Engineer: A methionine on a strand, with a hydrophobic side chain at a site rich in arginines, catches my eye in this bacterial ABM domain-containing protein. The binder is a nanobody.

The target sequence is MTIEYIRYVLVEHEPAALIAAYEQARVHLDMAPECLAYDLTQCDDEPNSLILRIEWTSGAAHMQGFRRGPHFPPFLAAIRAFIPEIAEMRHYRPRIVSGS

The starting binder is EVQLVESGGGLVQAGGSLRLFCAASGITSNSLTAAWLRQAPGKRREWVADINSRGSTNYADSVKDRFTISRDNAKNTVSLQMNSLKPEDTAIYFCARGLGAFVGYDMDDESDYHYWGQGTQVTVSS

Predicted structure:
Amino acid sequence: MTIEYIRYVLVEHEPAALIAAYEQARVHLDMAPECLAYDLTQCDDEPNSLILRIEWTSGAAHMQGFRRGPHFPPFLAAIRAFIPEIAEMRHYRPRIVSGS
Amino acid sequence: EVQLVESGGGLVQAGGSLRLFCAASGITSNSLTAAWLRQAPGKRREWVADINSRGSTNYADSVKDRFTISRDNAKNTVSLQMNSLKPEDTAIYFCARGLGAFVGYDMDDESDYHYWGQGTQVTVSS
């Protein structure tokens, strides 16, 4: 399992527009078996800073499965306008330190 | 609106050098991977080099040690220094920006790039 974090820092768009775009885009994540979970969060102090967190079954499943599969084109189409405002996008090993 | 504009192409003799530039507008962050791809007459477009937001670079084997990709985030430009040019380097060279790939995966799929320039011709005479 790998975690993808995508940070948006919006300049040309309002946060509501990005949120609405992900309400449309999420159906394509829901249909992708390699996507285990996702959430979109917003910074309290900087409302134009938002983070999408996606749990993938593996890095290979993300890059060779989802990115090459039938669900990526419509997912991309839904969020394409916001791609220029991605500030950071990386994969992380999960649960190195965790608690409840 | 994102626009990418290539420059620096031309005619050069084998063994010569050229430097390509790609100027970007409409990108408000430096997080996207930048790449150069090329298309020779009658061939598929092939990946040449990429550089991620942290400055890490990757090169196709055919150009390794001859080509150098670099980026200047302050000027929002990406360049490709091409040395020891060969006739087989003759192609239209395209600048591209996109989500990119994660370390250890091939970057030769065009679906990983979402913004493209118009291309600049490089011709290497023998």

How do they meet?

Analyst: That is target Met89, touched by binder Leu99 in the CDR3 loop. CDR3 also covers helical target residues, including Met63, Arg67 and Ile83. CDR1 follows the target loop around Pro84 and Ile86, and CDR2 meets target Arg90. Numbering is sequential along each chain, with no antibody scheme. Every structure and outcome here is computed, not measured in a lab. Each mutant is built on and compared with the incumbent, the best binder so far.

Engineer: Is R54Y in CDR2 something I'd regret ordering?

Analyst: No, predicted binding improves. Binder Arg54 puts a positive charge beside target Arg90, whereas tyrosine keeps the packing and adds a hydrogen bond. Relief from repulsion is a likely reason. This mutant becomes the incumbent.

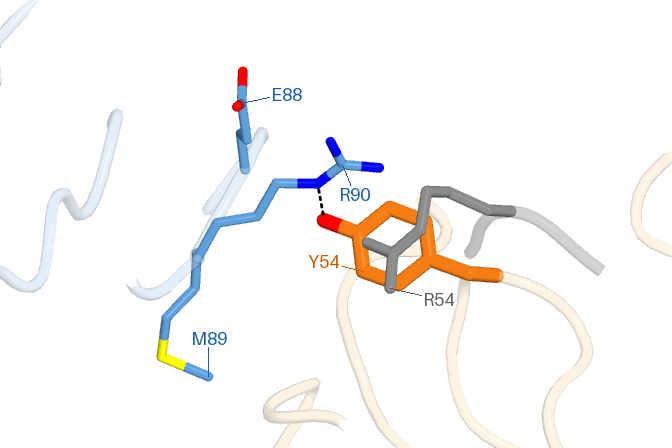
R54Y is shown with the old side chain in gray, the new one in orange, and target Glu88, Met89 and Arg90 in blue. These views use one predicted model apiece and draw its polar contacts as dashes; the text goes by what most predictions agree on, which may be fewer bonds.

Engineer: Would H114F in CDR3 count as affinity-maturing?

Analyst: Yes, modelled affinity rises. The incumbent's histidine lies against target Phe72 and Leu76. Phenylalanine instead covers target Leu76, Arg80 and Ile83, keeping the backbone hydrogen bond to Arg80. A nonpolar ring probably suits this largely hydrophobic patch better. We keep it.

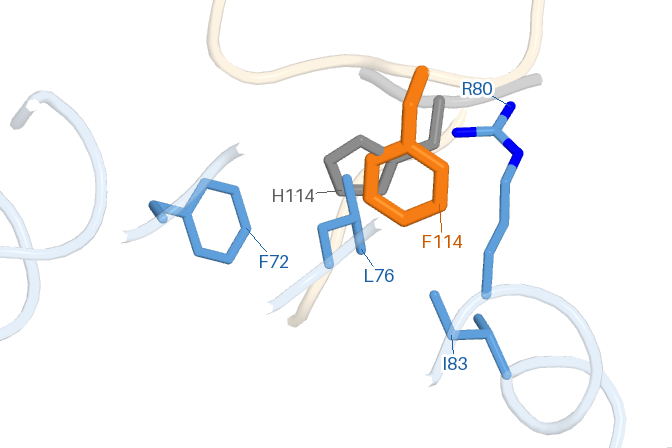
H114F is shown with target Phe72, Leu76, Arg80 and Ile83.

Engineer: If we introduce A101V in CDR3, should the binder improve?

Analyst: No, expect a decline. Alanine only grazes target Met63, while valine presses against target Met63, Met89 and His91. However, binder Leu99 loses its packing against target Arg67 and Phe72, despite gaining a backbone hydrogen bond. The branched side chain may displace its neighbours, so alanine stays.

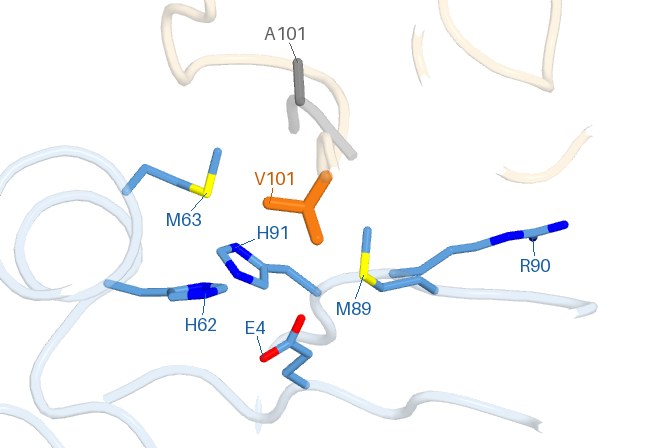
A101V is shown with target residues including Met63, Met89 and His91.

Engineer: Choose a label for T28D in CDR1 with D109Y in CDR3: beneficial, detrimental or neutral.

Analyst: Strongly detrimental, by prediction. Binder Thr28 hydrogen-bonds to the backbone of target Pro84, and binder Asp109 skims target Arg68. The mutant cannot be placed reliably on the target, so neither substitution can be singled out. Both are dropped.

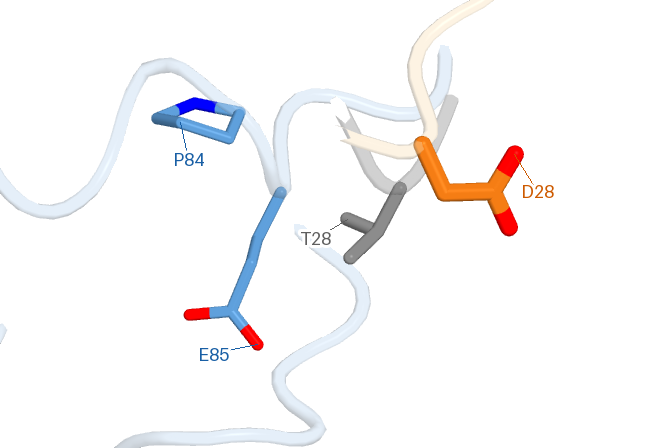
T28D is shown near target Pro84 and Glu85, with the mutant overlaid on the earlier pose.

Engineer: Would I regret ordering T28V with A101S?

Analyst: No, binding is predicted to improve. Binder Val28 gives up the hydrogen bonds to target Pro84, and binder Ser101 only brushes target Met63 and His91. Nearby, binder Ile27 gains packing against target Glu12 and Pro84, and binder Ser29 against target Ile86. CDR1 may settle better, but the credit belongs to the pair, and both carry forward.

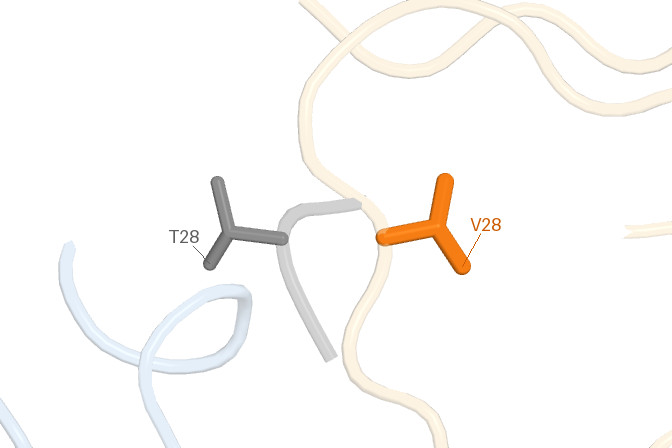
T28V is shown with the old binder overlaid on the new pose.

Engineer: Would L99R in CDR3 mature affinity?

Analyst: No, predicted affinity erodes sharply. Leucine nestles among target Arg67, Phe72, Ile83 and Met89, and with arginine no dependable binding arrangement emerges. Burying a positive charge among hydrophobic groups, next to another arginine, is probably costly. Leucine stays.

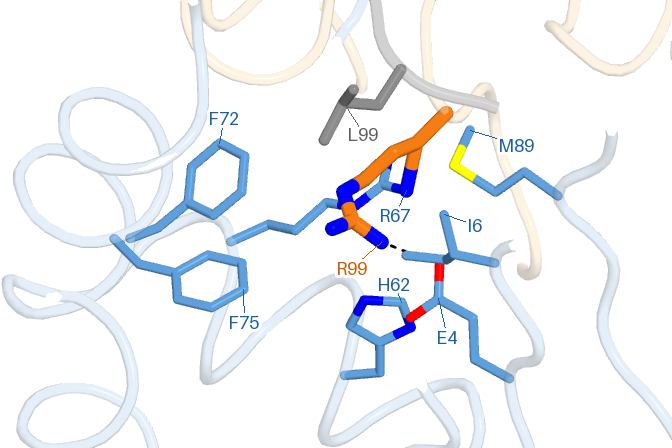
L99R is shown with target residues including Arg67, Phe72 and Met89.

Engineer: Should we expect improvement from Y105W in CDR3?

Analyst: No, expect weaker binding. Tyrosine lies along target Gly59, Ala60 and Met63 and hydrogen-bonds to the Ala60 backbone. Tryptophan loses that bond and the Gly59 contact, and binder Met107 leaves target Met63. The double ring may be too bulky for this helix surface. The incumbent stands.

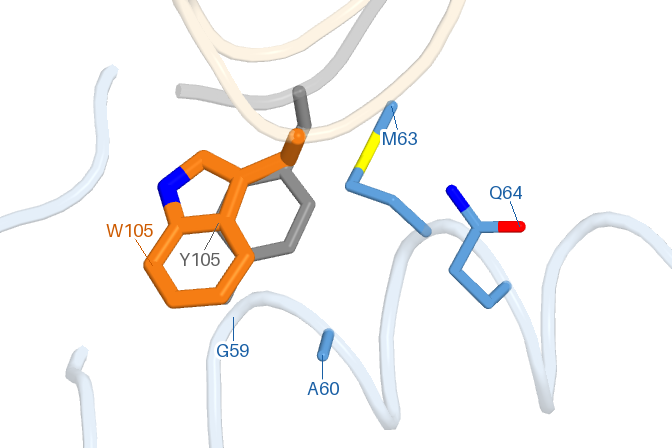
Y105W is shown with target Gly59, Ala60, Met63 and Gln64.

Engineer: Which label fits Y105T?

Analyst: Strongly detrimental in the prediction. Threonine makes no consistent contact where tyrosine covers the helix, and binder Asp108 loses its salt bridge to target Arg68. A new bridge from binder Asp112 to target Arg67 does not compensate. Threonine seems too short and polar, so we leave it out.

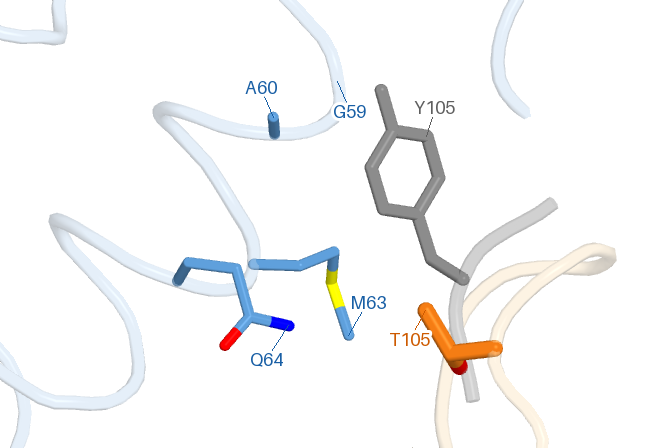
Y105T is shown with target Gly59, Ala60, Met63 and Gln64.

Engineer: Is F114R an order I'd regret?

Analyst: Probably; predicted binding gets much worse. Phenylalanine rests on target Leu76, Arg80 and Ile83, while the mutant's placement is uncertain. Swapping a hydrophobic ring for a positive charge beside target Arg80 plausibly explains it. Phenylalanine remains.

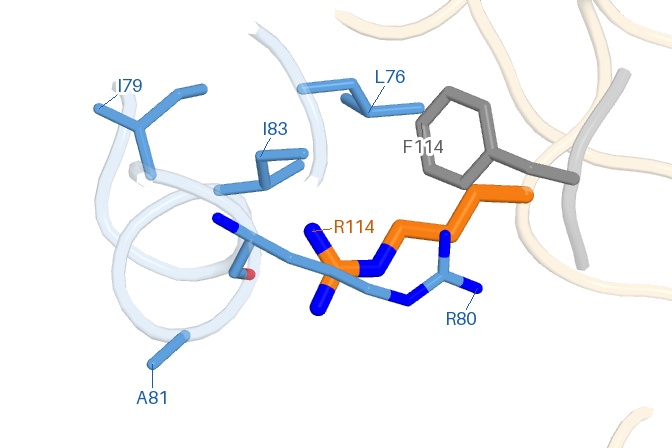
F114R is overlaid on the earlier pose, near target Leu76, Arg80 and Ile83.

Engineer: Would Y54F, together with D106L in CDR3, be affinity-maturing?

Analyst: Yes, computed affinity improves. Binder Phe54 still lies against target Arg90, without the hydrogen bond. Binder Leu106 makes a backbone hydrogen bond to target Arg68, which the aspartate hardly reaches. This mutant cannot separate their effects, and both join the incumbent.

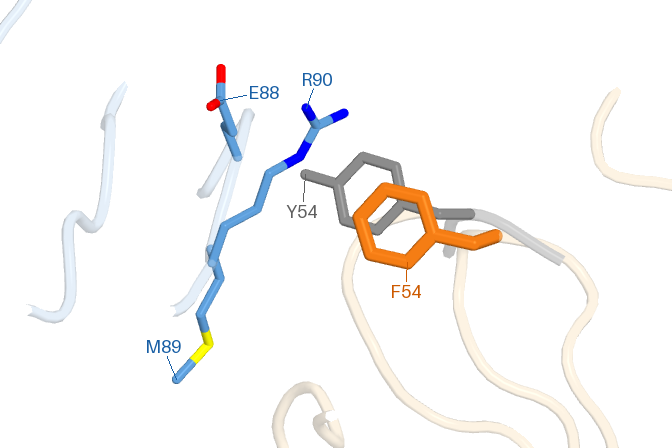
Y54F is shown with target Glu88, Met89 and Arg90.

Engineer: If we introduce V103P in CDR3, should binding improve?

Analyst: Yes, improvement is expected. Neither residue contacts the target consistently, so proline may act by restricting the loop's shape. Binder Glu1 gains a salt bridge to target Arg80, binder Ser31 meets target Met89, and binder Phe102 reaches target Thr2, although binder Tyr105 loses its hydrogen bond. Proline carries forward.

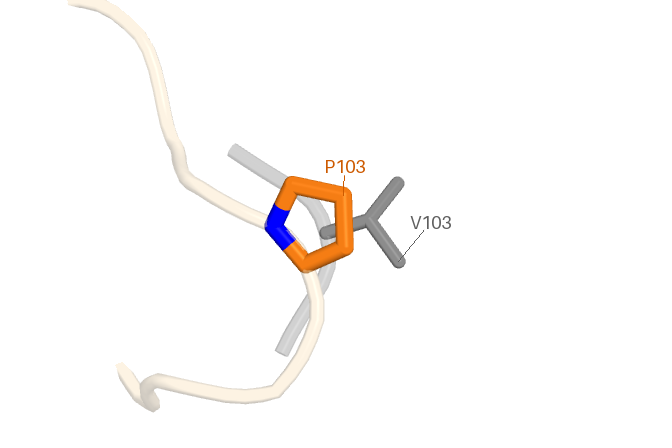
V103P is shown with no target residue close enough to draw.

Engineer: Is F54Y beneficial, detrimental or neutral?

Analyst: Detrimental, as modelled. The hydrogen bond to target Arg90 returns, but binder Glu1 loses its salt bridge and binder Ser31 its packing against target Glu88 and Met89. This isolates the hydroxyl and shows that an extra hydrogen bond need not improve the whole interface. We keep phenylalanine.

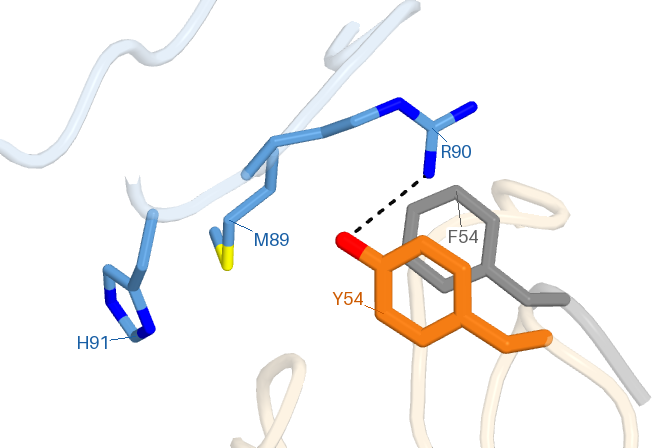
F54Y is shown with target Met89, Arg90 and His91.

Engineer: Would I regret ordering Y105L?

Analyst: No, it improves predicted binding. Leucine keeps tyrosine's packing against target Gly59, Ala60 and Met63 and drops the contact with Gln64. The contacts alone don't explain the gain, though a compact hydrophobic side chain may fit the helix more comfortably. This is the new incumbent.

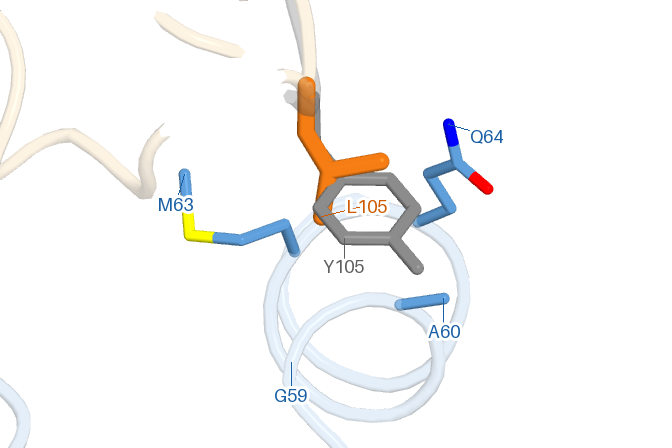
Y105L is shown with target Gly59, Ala60, Met63 and Gln64.

Engineer: Does L99T qualify as affinity-maturing?

Analyst: No, modelled affinity falls steeply. Threonine touches target Met63 and hydrogen-bonds to target Arg67, but abandons target Phe72 and Met89. Binder Gly100 and Leu106 also lose their backbone hydrogen bonds. As with arginine, a polar side chain seems a poor replacement in this hydrophobic spot, so leucine stays.

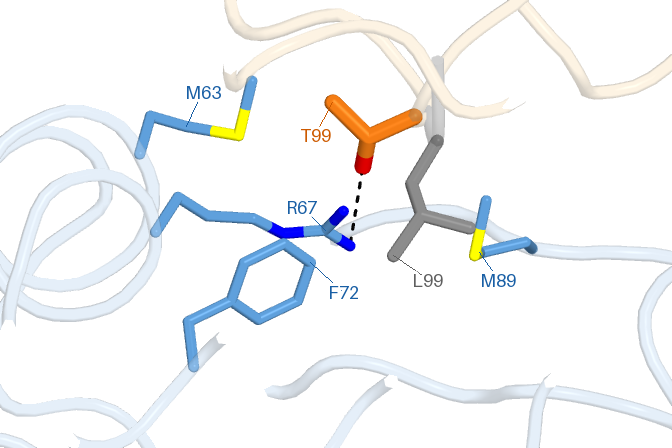
L99T is shown with target Met63, Arg67, Phe72 and Met89.

Engineer: Should we expect L105F to improve the binder?

Analyst: No, expect a decline. Phenylalanine touches the same target residues as leucine, plus Gln64, so lost contacts are not the explanation. Together with tyrosine and tryptophan, it suggests this surface prefers leucine's shape to an aromatic ring. The incumbent holds.

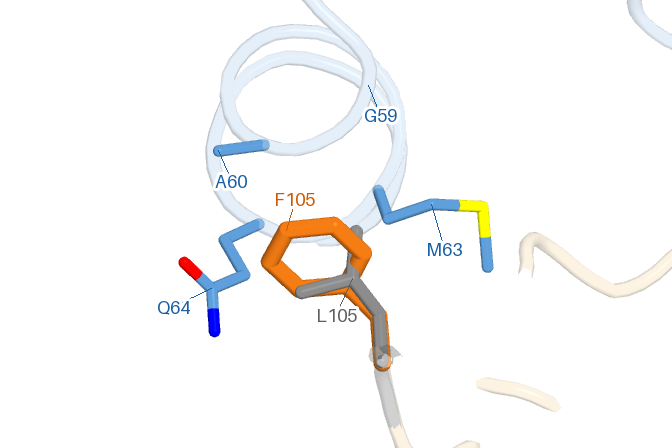
L105F is shown with target Gly59, Ala60, Met63 and Gln64.

Engineer: Pick a label for S31N in CDR1 with G100M in CDR3.

Analyst: Predicted to be strongly detrimental. Binder Asn31 adds a hydrogen bond to the backbone of target Ile86 but loses serine's contact with target Met89. Binder Met100 takes up that contact and keeps the backbone bond to target Arg67. These contacts don't account for so large a drop or show which substitution causes it. Neither is kept.

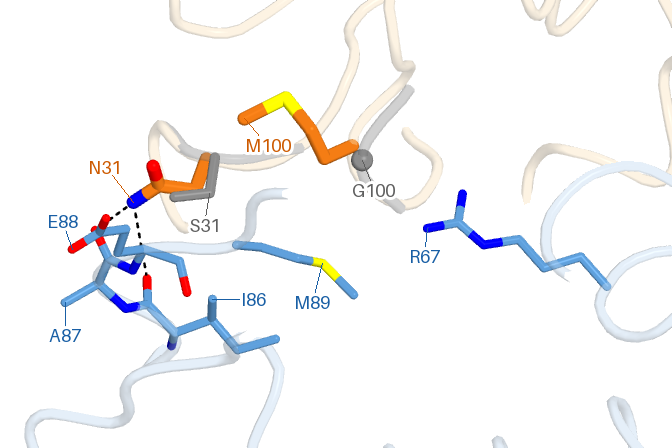
S31N and G100M are shown with target Arg67, Ile86, Ala87, Glu88 and Met89.

Engineer: Is L32R in CDR1 something I'd regret?

Analyst: Probably; computed binding is far worse. Leucine's packing against target Ile83 becomes a hydrogen bond to its backbone, while binder Ser29 and Ser31 lose their bonds to the backbone of target Ile86 and Ala87. The long, charged side chain appears to unseat CDR1. We retain leucine.

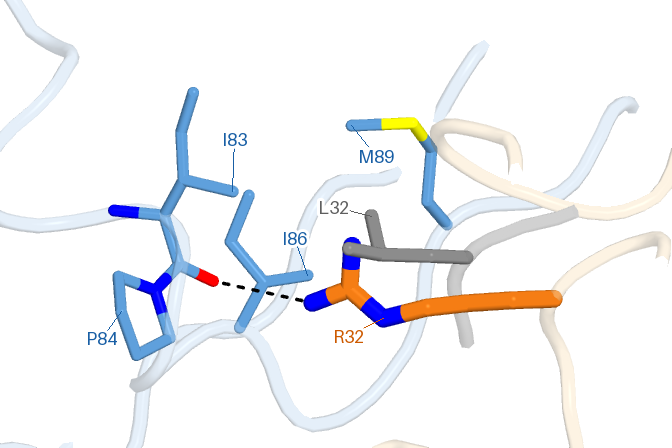
L32R is shown with target Ile83, Pro84, Ile86 and Met89.

Engineer: Would F54D, with F102N in CDR3, mature affinity?

Analyst: No, predicted affinity erodes severely. Binder Asp54 scarcely meets target Arg90, despite their opposite charges. Binder Phe102 spans target Thr2, Gly59, Met63 and His91, whereas asparagine holds only His91. Losing either ring could matter, and the pair is set aside.

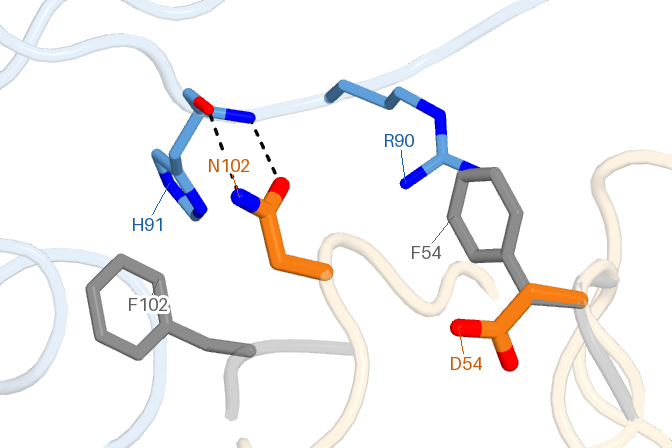
F102N and F54D are shown near target Arg90 and His91, with the old binder overlaid on the new pose.

Engineer: If we introduce F102N alone, should we expect improvement?

Analyst: No, expect a large decline. Asparagine touches and hydrogen-bonds to target His91, but loses the ring's other contacts, and binder Ser29 and Ser31 lose packing too. This substitution is damaging by itself, probably because a small polar group cannot bridge helix and strand. The separate effect of F54D remains unknown, and the incumbent stays.

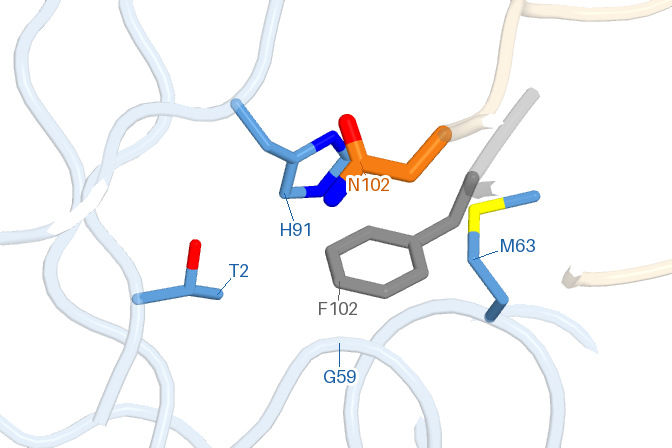
F102N is shown with target Thr2, Gly59, Met63 and His91.

Engineer: Which design ranks best overall?

Analyst: The one carrying T28V, R54F, A101S, V103P, Y105L, D106L and H114F. It ranks far above the start, with a confidently predicted interface.

Its sequence is EVQLVESGGGLVQAGGSLRLFCAASGIVSNSLTAAWLRQAPGKRREWVADINSFGSTNYADSVKDRFTISRDNAKNTVSLQMNSLKPEDTAIYFCARGLGSFPGLLMDDESDYFYWGQGTQVTVSS

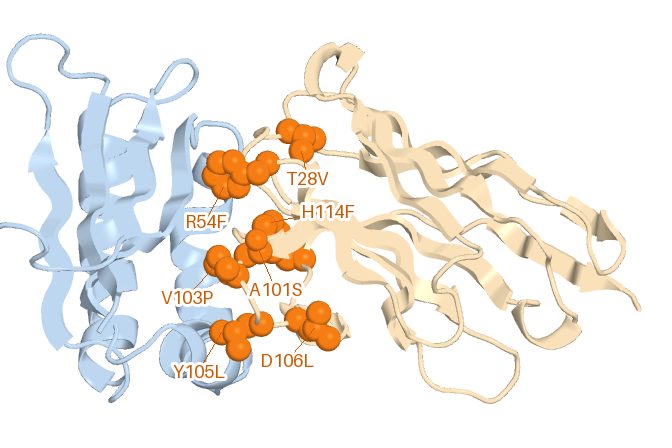
The final complex shows the target in pale blue and the binder in pale orange, with side chains that differ from the start as orange spheres.

Engineer: What does this target want from a binder?

Analyst: The predictions favor hydrophobic side chains fitted to each patch. In CDR3, these are Leu99 against target Phe72 and Met89, Phe102 between target Met63 and His91, and Phe114 against target Leu76 and Ile83. At binder position 105, leucine does better than the aromatic rings or threonine. Binder Leu32 covers target Ile83, and binder Phe54 suits target Arg90.

Around them, the favored design has binder Ser29 and Ser31 bonding to the target backbone, and binder Asp108 and Asp112 pairing with target Arg68. It keeps binder position 101 small and has proline at 103.

The predictions argue against arginine at binder positions 32, 54, 99 and 114, against extra bulk at 101 or 105, and against trading hydrophobic packing for a hydrogen bond.